A nanobody against an Aquificaceae cupin domain

The surface covered by this nanobody was a patch of beta strands and adjoining loops on a cupin type-2 domain-containing protein from Aquificaceae, with nonpolar side chains lying among arginines and histidines. All structures and binding effects described here were calculated, and none was measured.

Target sequence, possibly one domain of the full protein: MKVNLLKVPFDESRTRHTLAYDSKEARLVVFSMPPGSEVPPHTSPSRVLLYCAKGSGEFLKGKDWIAVEEGDVVACEPLEPHGMKASTPMIVVATIAPAP

Starting nanobody: QVQLVESGGGSVQAGGSLRLSCAASGSFSSLRALGWFRQAPGKEREGVAALFKIAGVPYYANSVKGRFTVSLDNAKNTVYLQMNSLKPEDTALYYCAASSSKDLSDLYPEDYAYWGQGTQVTVSA

Folding the sequences together gives this model.
Amino acid sequence: MKVNLLKVPFDESRTRHTLAYDSKEARLVVFSMPPGSEVPPHTSPSRVLLYCAKGSGEFLKGKDWIAVEEGDVVACEPLEPHGMKASTPMIVVATIAPAP
Amino acid sequence: QVQLVESGGGSVQAGGSLRLSCAASGSFSSLRALGWFRQAPGKEREGVAALFKIAGVPYYANSVKGRFTVSLDNAKNTVYLQMNSLKPEDTALYYCAASSSKDLSDLYPEDYAYWGQGTQVTVSA
């Protein structure tokens, strides 16, 4: 299976969520975020890897908002708070393992 | 087909609390989001809160942030809306909604294909 993360739906007024891959062992969700949007702090029972595939913003890891730019990955432990804020138009790939 | 049954509506005084429930039945294994919308008399339907199951993300309308909490009992496919610090402007018919779409926006009602009948919430001054 092949997915081009730059060809997922993007809306200039709201965040889009694209389920790009789903299996028992792993799930891949792409967030297409307009500037100024956010994914609020939340937790997962799974390990979550957040990859900034385009643009820039901040990722939450625990209590810390970390500045990120294209190419950055932030890994979050199970039950560790995570979230995102977009400064520019931003594409984030969340790898969730195992799928919840 | 998915069926949604809301419960928990009622009347409270301003500052009070209510908890809404929405049980989803049918082909619910395909559901990607469950959420709450509301419509006050003479107003358009608006999004309140939703839980996007595919990434575990809750979203809230700005008017309810810090006061309302959406949650899911995944084993029962039941979504809840805990409403605290209620205000008269929260008075509305509250609808449970669900979506099986792989591509979802925040609180956009056109992404939701399944709707309950609604439960009335009335908040008196």
């Amino acid at each position: 299976m092949k997915v081009n993360l730059l060809k997922v739906p993007f809306d200039e007024s709201r965040t889009r969520h694209t389920l790009a891959y789903d299996s028992k062992e792993a799930r891949l969700v792409v967030f297409s975020m307009p500037p100024g949007s956010e994914v609020p702090p939340h937790t997962s029972p799974s390990r979550v890897l957040l990859y900034c595939a385009k643009g820039s913003g901040e990722f939450l890891k625990g209590k810390d908002w970390i500045a990120v730019e294209e190419g950055d990955v932030v890994a979050c432990e199970p039950l560790e708070p995570h979230g995102m804020k977009a400064s520019t138009p931003m594409i984030v790939v969340a790898t969730i393992a195992p799928a919840p | 087909q998915v069926q949604l049954v809301e419960s928990g509506g009622g009347s409270v005084q301003a500052g009070g609390s209510l908890r809404l429930s929405c049980a989803a039945s049918g082909s619910f294994s395909s559901l990607r989001a469950l959420g709450w919308f509301r419509q006050a008399p003479g107003k358009e339907r608006e999004g309140v809160a939703a839980l996007f199951k595919i990434a575990g993300v809750p979203y809230y309308a700005n008017s309810v942030k810090g006061r309302f909490t959406v949650s899911l009992d995944n084993a029962k496919n039941t979504v809840y809306l805990q409403m605290n610090s209620l205000k008269p402007e929260d008075t509305a018919l509250y609808y449970c909604a669900a979506s099986s779409s792989k591509d979802l926006s925040d609180l956009y009602p056109e992404d939701y294909a399944y709707w309950g009948q609604g439960t009335q919430v009335t908040v008196s001054a």

Residues are numbered sequentially along each chain, without an antibody numbering scheme. Each round made one mutation in the template, the best nanobody so far, and was judged against it.

In the starting model, the nanobody's CDR2 lay across the target's His17, Leu19, Val29, Phe31, Val39, Pro40 and His42. CDR3 formed backbone hydrogen bonds with the target strand carrying His17 and Leu19, and also met Arg14 and Arg16.

The first round, Asp106Glu in CDR3, left predicted affinity about the same. The aspartate had only grazed the target's Arg14 and Thr15, while the longer glutamate rested against Thr15 and hydrogen-bonded to it, including to its backbone. Bonds near the solvent compete with water, which may explain why they brought no gain. The template kept Asp106.

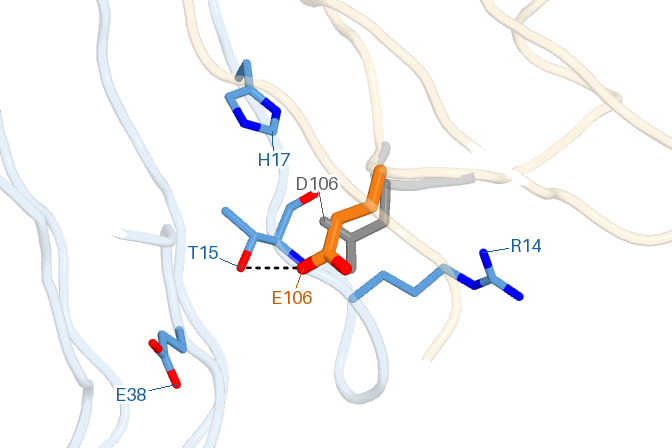
Asp106Glu near the target's Arg14, Thr15, His17 and Glu38, with the old side chain in gray, the new one in orange and target residues in blue. Throughout, dashed lines are the polar contacts of just the one model drawn; a bond that most other predictions lack is treated as absent in the text.

With Ser105Gly, also in CDR3, the predicted effect was neutral. Serine had leaned on the target's Arg14, whereas glycine only brushed the stretch from Arg14 to His17, and the nanobody's Asp111 gained a salt bridge to the target's Arg16. The serine side chain seemed to contribute little, but it stayed in the template.

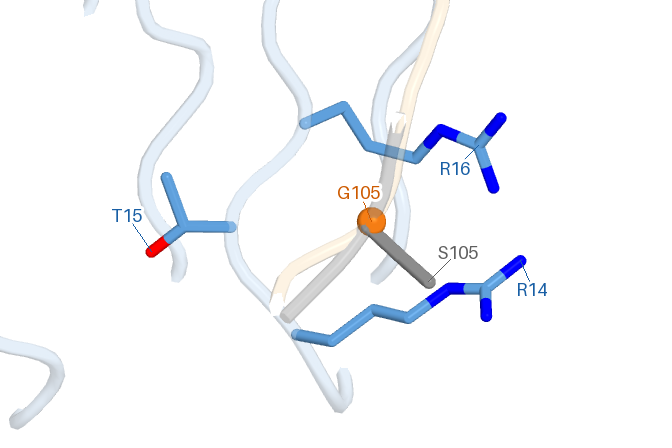
Ser105Gly beside the target's Arg14, Thr15 and Arg16.

Ala55Phe in CDR2 lowered predicted affinity and was dropped. Alanine had fitted against the target's Val29 and Phe31, and with phenylalanine the complex could no longer be modelled reliably. A nonpolar ring suited these neighbors chemically, so the likely trouble was a lack of room.

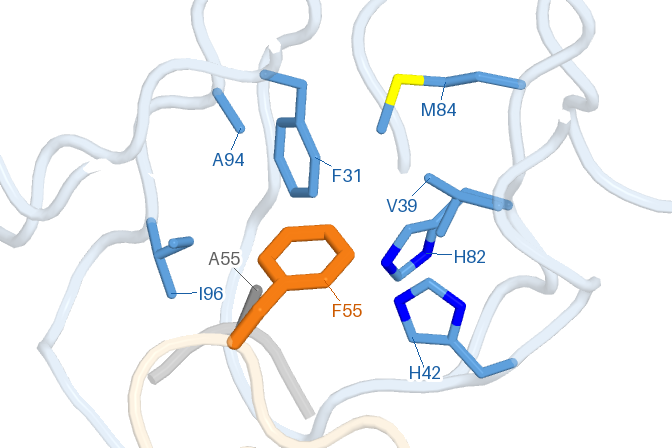
Ala55Phe with the target's Phe31, Val39, His42 and Ile96 among the surrounding residues.

Computed binding held steady with Tyr108Asn in CDR3. Asparagine lay against the target's Arg14, as tyrosine had. Elsewhere, the nanobody's Tyr59 met the target's Thr15, its Lys65 formed a salt bridge with Glu38, and its Asp103 hydrogen-bonded to Thr18. The aromatic ring appeared dispensable, but the new contacts added up to no advantage and the template was unchanged.

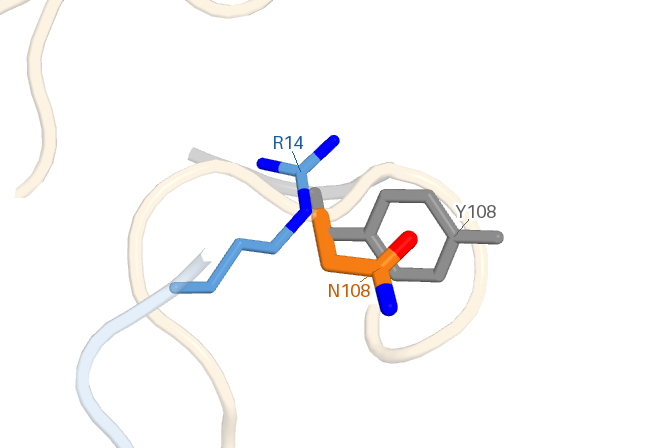
Tyr108Asn next to the target's Arg14.

Arg32His in CDR1 made little difference to the modelled interface. Arginine had rested on the target's Leu19, which the shorter histidine hardly reached. That contact was probably a minor one, and Arg32 remained.

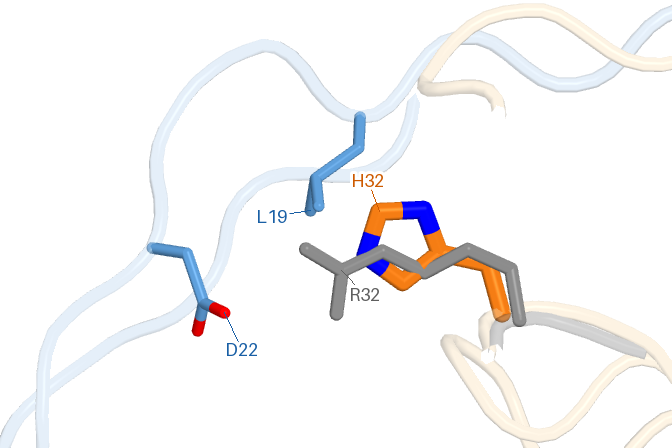
Arg32His near the target's Leu19 and Asp22.

The predicted effect of Asp106Trp was negative. In place of the aspartate's light contact with the target's Arg14 and Thr15, tryptophan left the nanobody without a dependable placement, and it was set aside. Since glutamate had been tolerated, this polar spot seemed to accept extra length but not a bulky, uncharged ring.

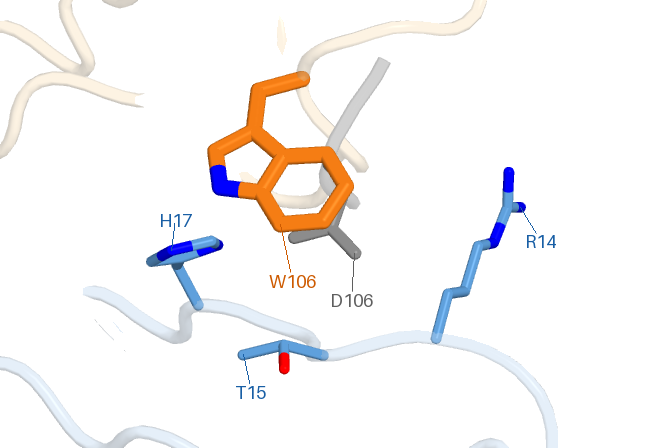
Asp106Trp beside the target's Arg14, Thr15 and His17.

When Tyr59Thr was made in CDR2, computed binding went down. Tyrosine had hydrogen-bonded to the target's His17 and lain against both His17 and Pro40. The threonine variant had no clear bound arrangement, suggesting that a hydroxyl on a short side chain could not do the same job.

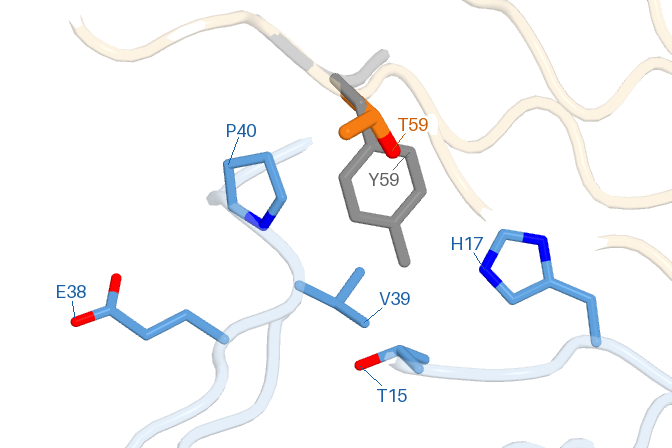
Tyr59Thr near the target's His17, Glu38, Val39 and Pro40.

Tyr59Leu also gave lower predicted affinity, and its position on the target was likewise uncertain. Leucine offered nonpolar bulk, but had neither a flat ring to lay against the target's His17 and Pro40 nor a hydroxyl to bond with His17. Tyr59 stayed in the template.

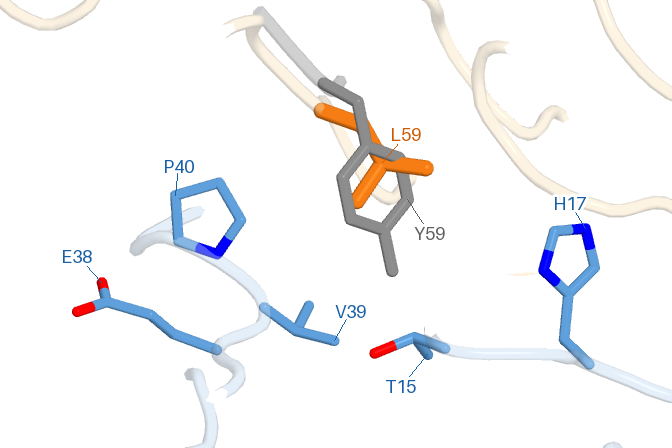
Tyr59Leu near the target's His17, Glu38, Val39 and Pro40.

With Tyr108Gly, the modelled interface improved. Glycine gave up most of the tyrosine's contact with the target's Arg14, but contacts appeared elsewhere: the nanobody's Phe52 reached the target's Val29, Ile54 settled against Arg27, and Asp106 hydrogen-bonded to the Thr15 backbone. Asparagine had brought no such benefit, so removing the side chain entirely, or freeing the backbone, may have let the loops seat better. This design became the template.

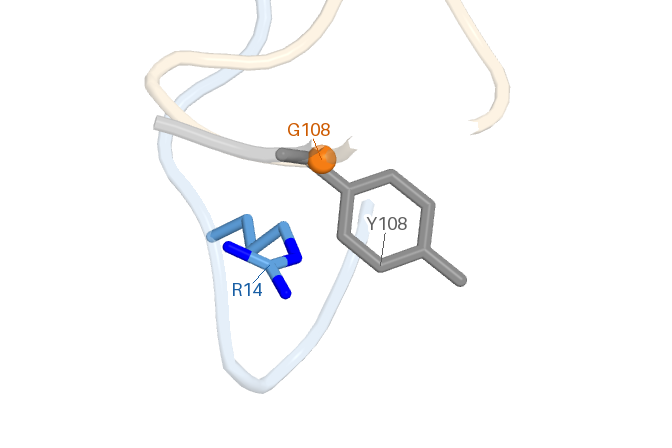
Tyr108Gly next to the target's Arg14.

Predicted affinity was lower for Ser105Trp. Serine in the new template touched the target's Arg14 and Arg16, and tryptophan extended this to Pro9, Phe10, Asp11 and Thr15. The wider contact did not help, perhaps because the ring crowded a largely polar stretch where serine and glycine both fitted. Serine was kept.

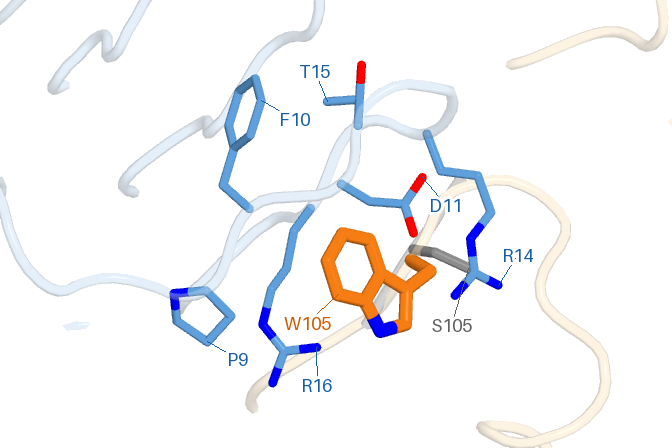
Ser105Trp among the target's Pro9, Phe10, Asp11, Arg14, Thr15 and Arg16.

Lys102Trp in CDR3 had a negative predicted effect and was not kept. Both residues lay against the target's Leu19 and made the same backbone-to-backbone hydrogen bond with it, while the nanobody's Asp106 lost its packing against the target's Thr15. The ring found no new partner and may have disturbed the loop farther along.

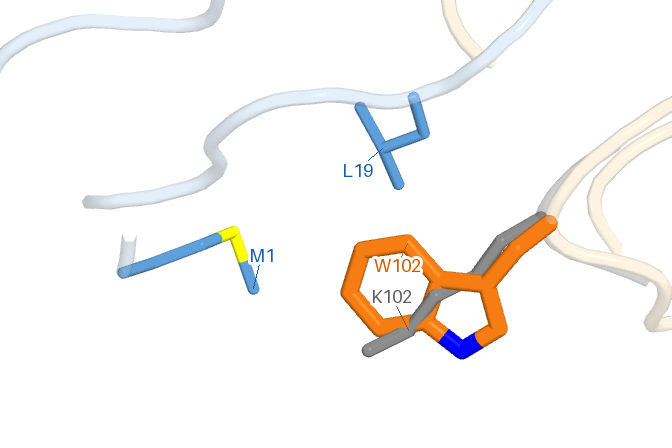
Lys102Trp near the target's Met1 and Leu19.

After Leu107Tyr in CDR3, computed binding went down sharply, and the mutation was discarded. Neither side chain did more than skim the target's Arg14. The losses were elsewhere, as the nanobody's Phe52, Ile54 and Asp106 gave up their packing against the target's Val29, Arg27 and Thr15, respectively. Leu107 may have supported the arrangement of the loops in a way the larger, more polar tyrosine could not.

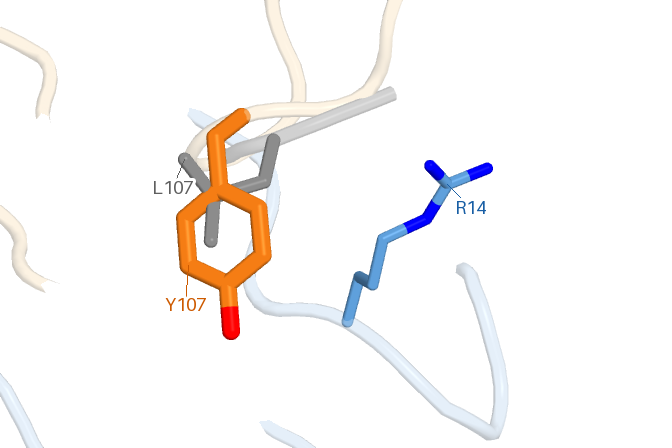
Leu107Tyr next to the target's Arg14.

Ala113Gly left computed binding essentially unchanged. Neither residue at this CDR3 position kept up any contact with the target, so there was little for the methyl group to contribute directly. The template retained alanine.

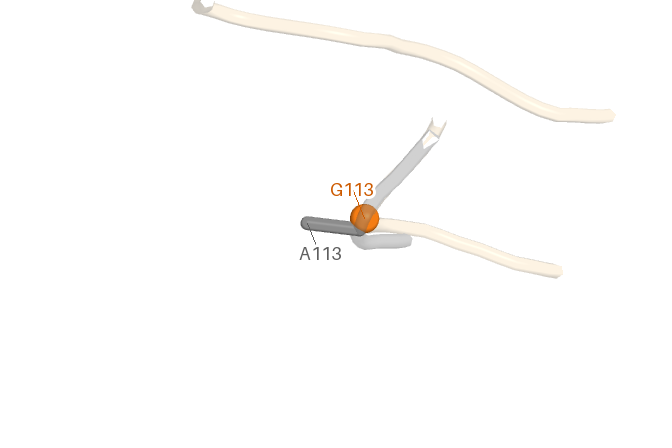
Ala113Gly, with no target residue close enough to be drawn.

Asp103Leu in CDR3 made predicted affinity much lower. The aspartate had held the target's Arg16 through a salt bridge and a backbone hydrogen bond, and the leucine variant yielded no trustworthy model of the complex. Leucine is similar in size but cannot pair with arginine, so the charge was probably what mattered. Asp103 stayed.

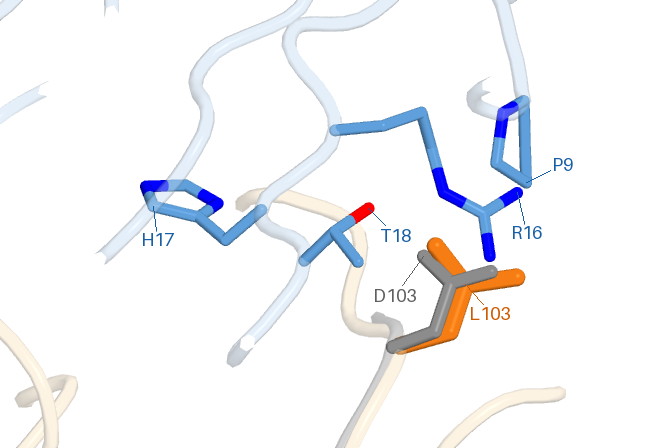
Asp103Leu beside the target's Pro9, Arg16, His17 and Thr18.

For Val57Ile in CDR2, the predicted effect was positive. Valine in the template sat against the target's Phe31, Val39 and His42, and isoleucine kept these neighbors while also reaching Pro40. One extra carbon, with the same branched shape, seemed to fill this mostly nonpolar patch more completely. Ile57 joined Gly108 in the template.

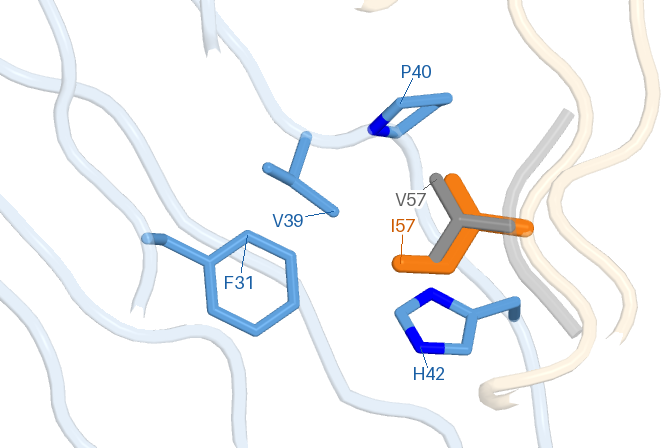
Val57Ile against the target's Phe31, Val39, Pro40 and His42.

The modelled interface deteriorated markedly with Tyr59Ala. Alanine lost the tyrosine's hydrogen bond to the target's His17 and its packing against His17 and Pro40, and made no lasting contact of its own. The nanobody's Ala55 gained contact with the target's Phe31, and its Glu110 formed a salt bridge with Arg14, but these did not compensate. As with threonine and leucine, the result pointed to a need for tyrosine's ring, its hydroxyl or both, and Tyr59 was retained.

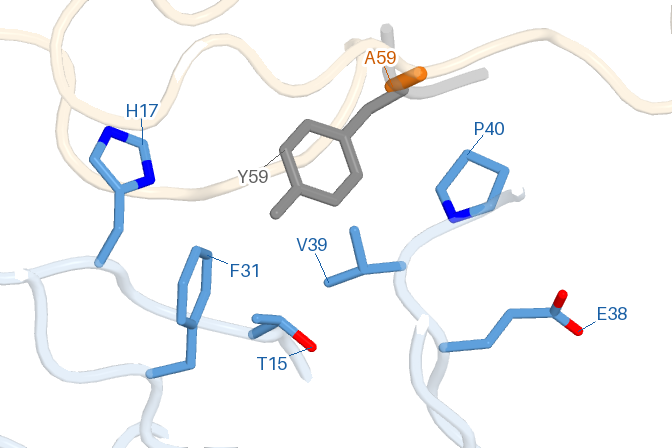
Tyr59Ala near the target's His17, Phe31, Glu38 and Pro40.

Phe52Ile in CDR2 raised predicted affinity. Phenylalanine had touched the target's His17 and Val29, and isoleucine kept only His17. Meanwhile, the nanobody's Ala55 gained contact with the target's Phe31, Lys102 closed against Leu19, and Asp103 made a backbone hydrogen bond to Arg16. A more compact nonpolar residue may have allowed both loops to lie closer to the surface. The mutation was carried forward.

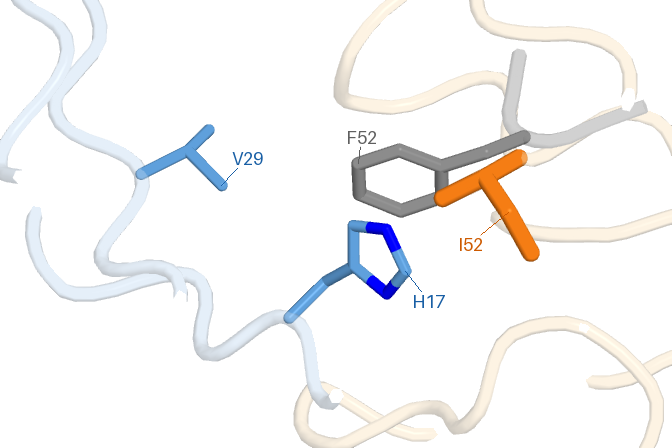
Phe52Ile beside the target's His17 and Val29.

With Glu110Asp in CDR3, computed binding went down. The glutamate had sat near the like-charged Asp11 of the target, and the shorter aspartate had no consistent target contact. Removing that repulsion might have helped, but the wider interface shifted. The nanobody's Ile54 gained contact with the target's His17, and Asp103 gained packing against Arg16 and a backbone bond with His17. In exchange, its Arg32 left the target's Leu19, Ile57 left Pro40, and Lys102 lost its backbone bond to Leu19. Those losses apparently weighed more, and Glu110 stayed.

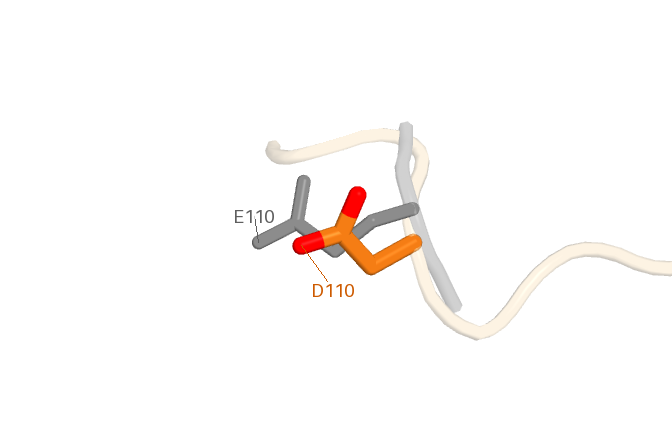
Glu110Asp, with the old binder laid onto the new pose and no target residue close enough to be drawn.

Pro58Ile in CDR2 gave higher predicted affinity and entered the template. Proline and isoleucine both made only glancing contact with the target's Pro40, and the contact gained was a distant one, between the nanobody's Asp106 and the target's Thr15. Replacing proline may have relaxed the backbone between Ile57 and Tyr59, but the contacts did not explain the gain.

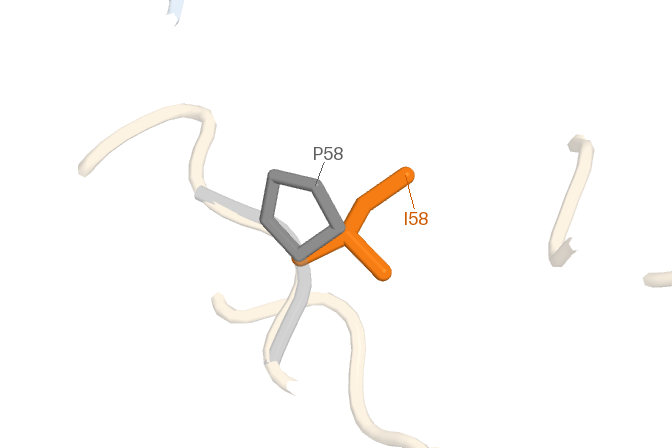
Pro58Ile, with no target residue close enough to be drawn.

The best design overall combined Phe52Ile, Val57Ile, Pro58Ile and Tyr108Gly. Its predicted binding was far better than that of the starting nanobody, and its interface was modelled with confidence.

Final nanobody: QVQLVESGGGSVQAGGSLRLSCAASGSFSSLRALGWFRQAPGKEREGVAALIKIAGIIYYANSVKGRFTVSLDNAKNTVYLQMNSLKPEDTALYYCAASSSKDLSDLGPEDYAYWGQGTQVTVSA

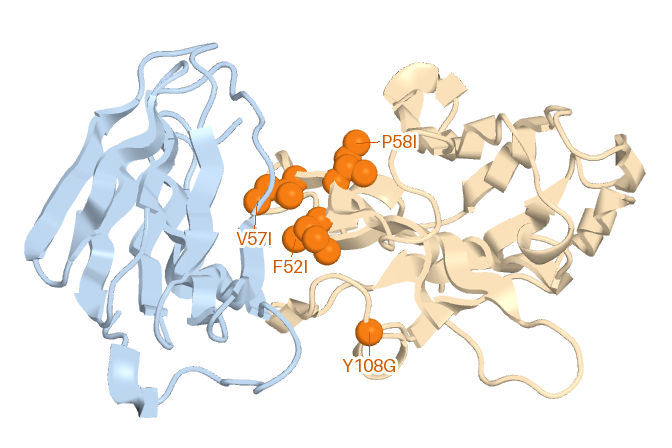
The whole final complex, with the target in pale blue, the binder in pale orange and the side chains that differ from the start as orange spheres.

For this target, the predictions favored a binder that followed the strand from Arg16 to Leu19 and covered the neighboring nonpolar patch. Nanobody positions 102 and 104 supplied backbone hydrogen bonds to the target's Leu19 and His17. The clearest side-chain preferences were for aspartate at 103, paired with the target's Arg16, and tyrosine at 59, set against its His17 and Pro40. In the final model, the nanobody's Asp106 and Asp111 added salt bridges to the target's Arg14 and Arg16, respectively.

In CDR2, the predictions favored closely fitting aliphatic residues: isoleucine at 52 against the target's His17, a small alanine at 55 against Phe31, and isoleucine at 57 against Phe31, Val39, Pro40 and His42. The nanobody's Ile54 also covered the target's Leu19, though it was never varied. At positions with little direct contact, glycine at 108, isoleucine at 58, leucine at 107 and glutamate at 110 were preferred, probably for their effect on how the loops sat. The changes to avoid, according to the predictions, were replacing Tyr59, removing the charge at 103, shortening Glu110, and placing large aromatic residues at 55, 102, 105, 106 or 107, even where a ring touched more of the target.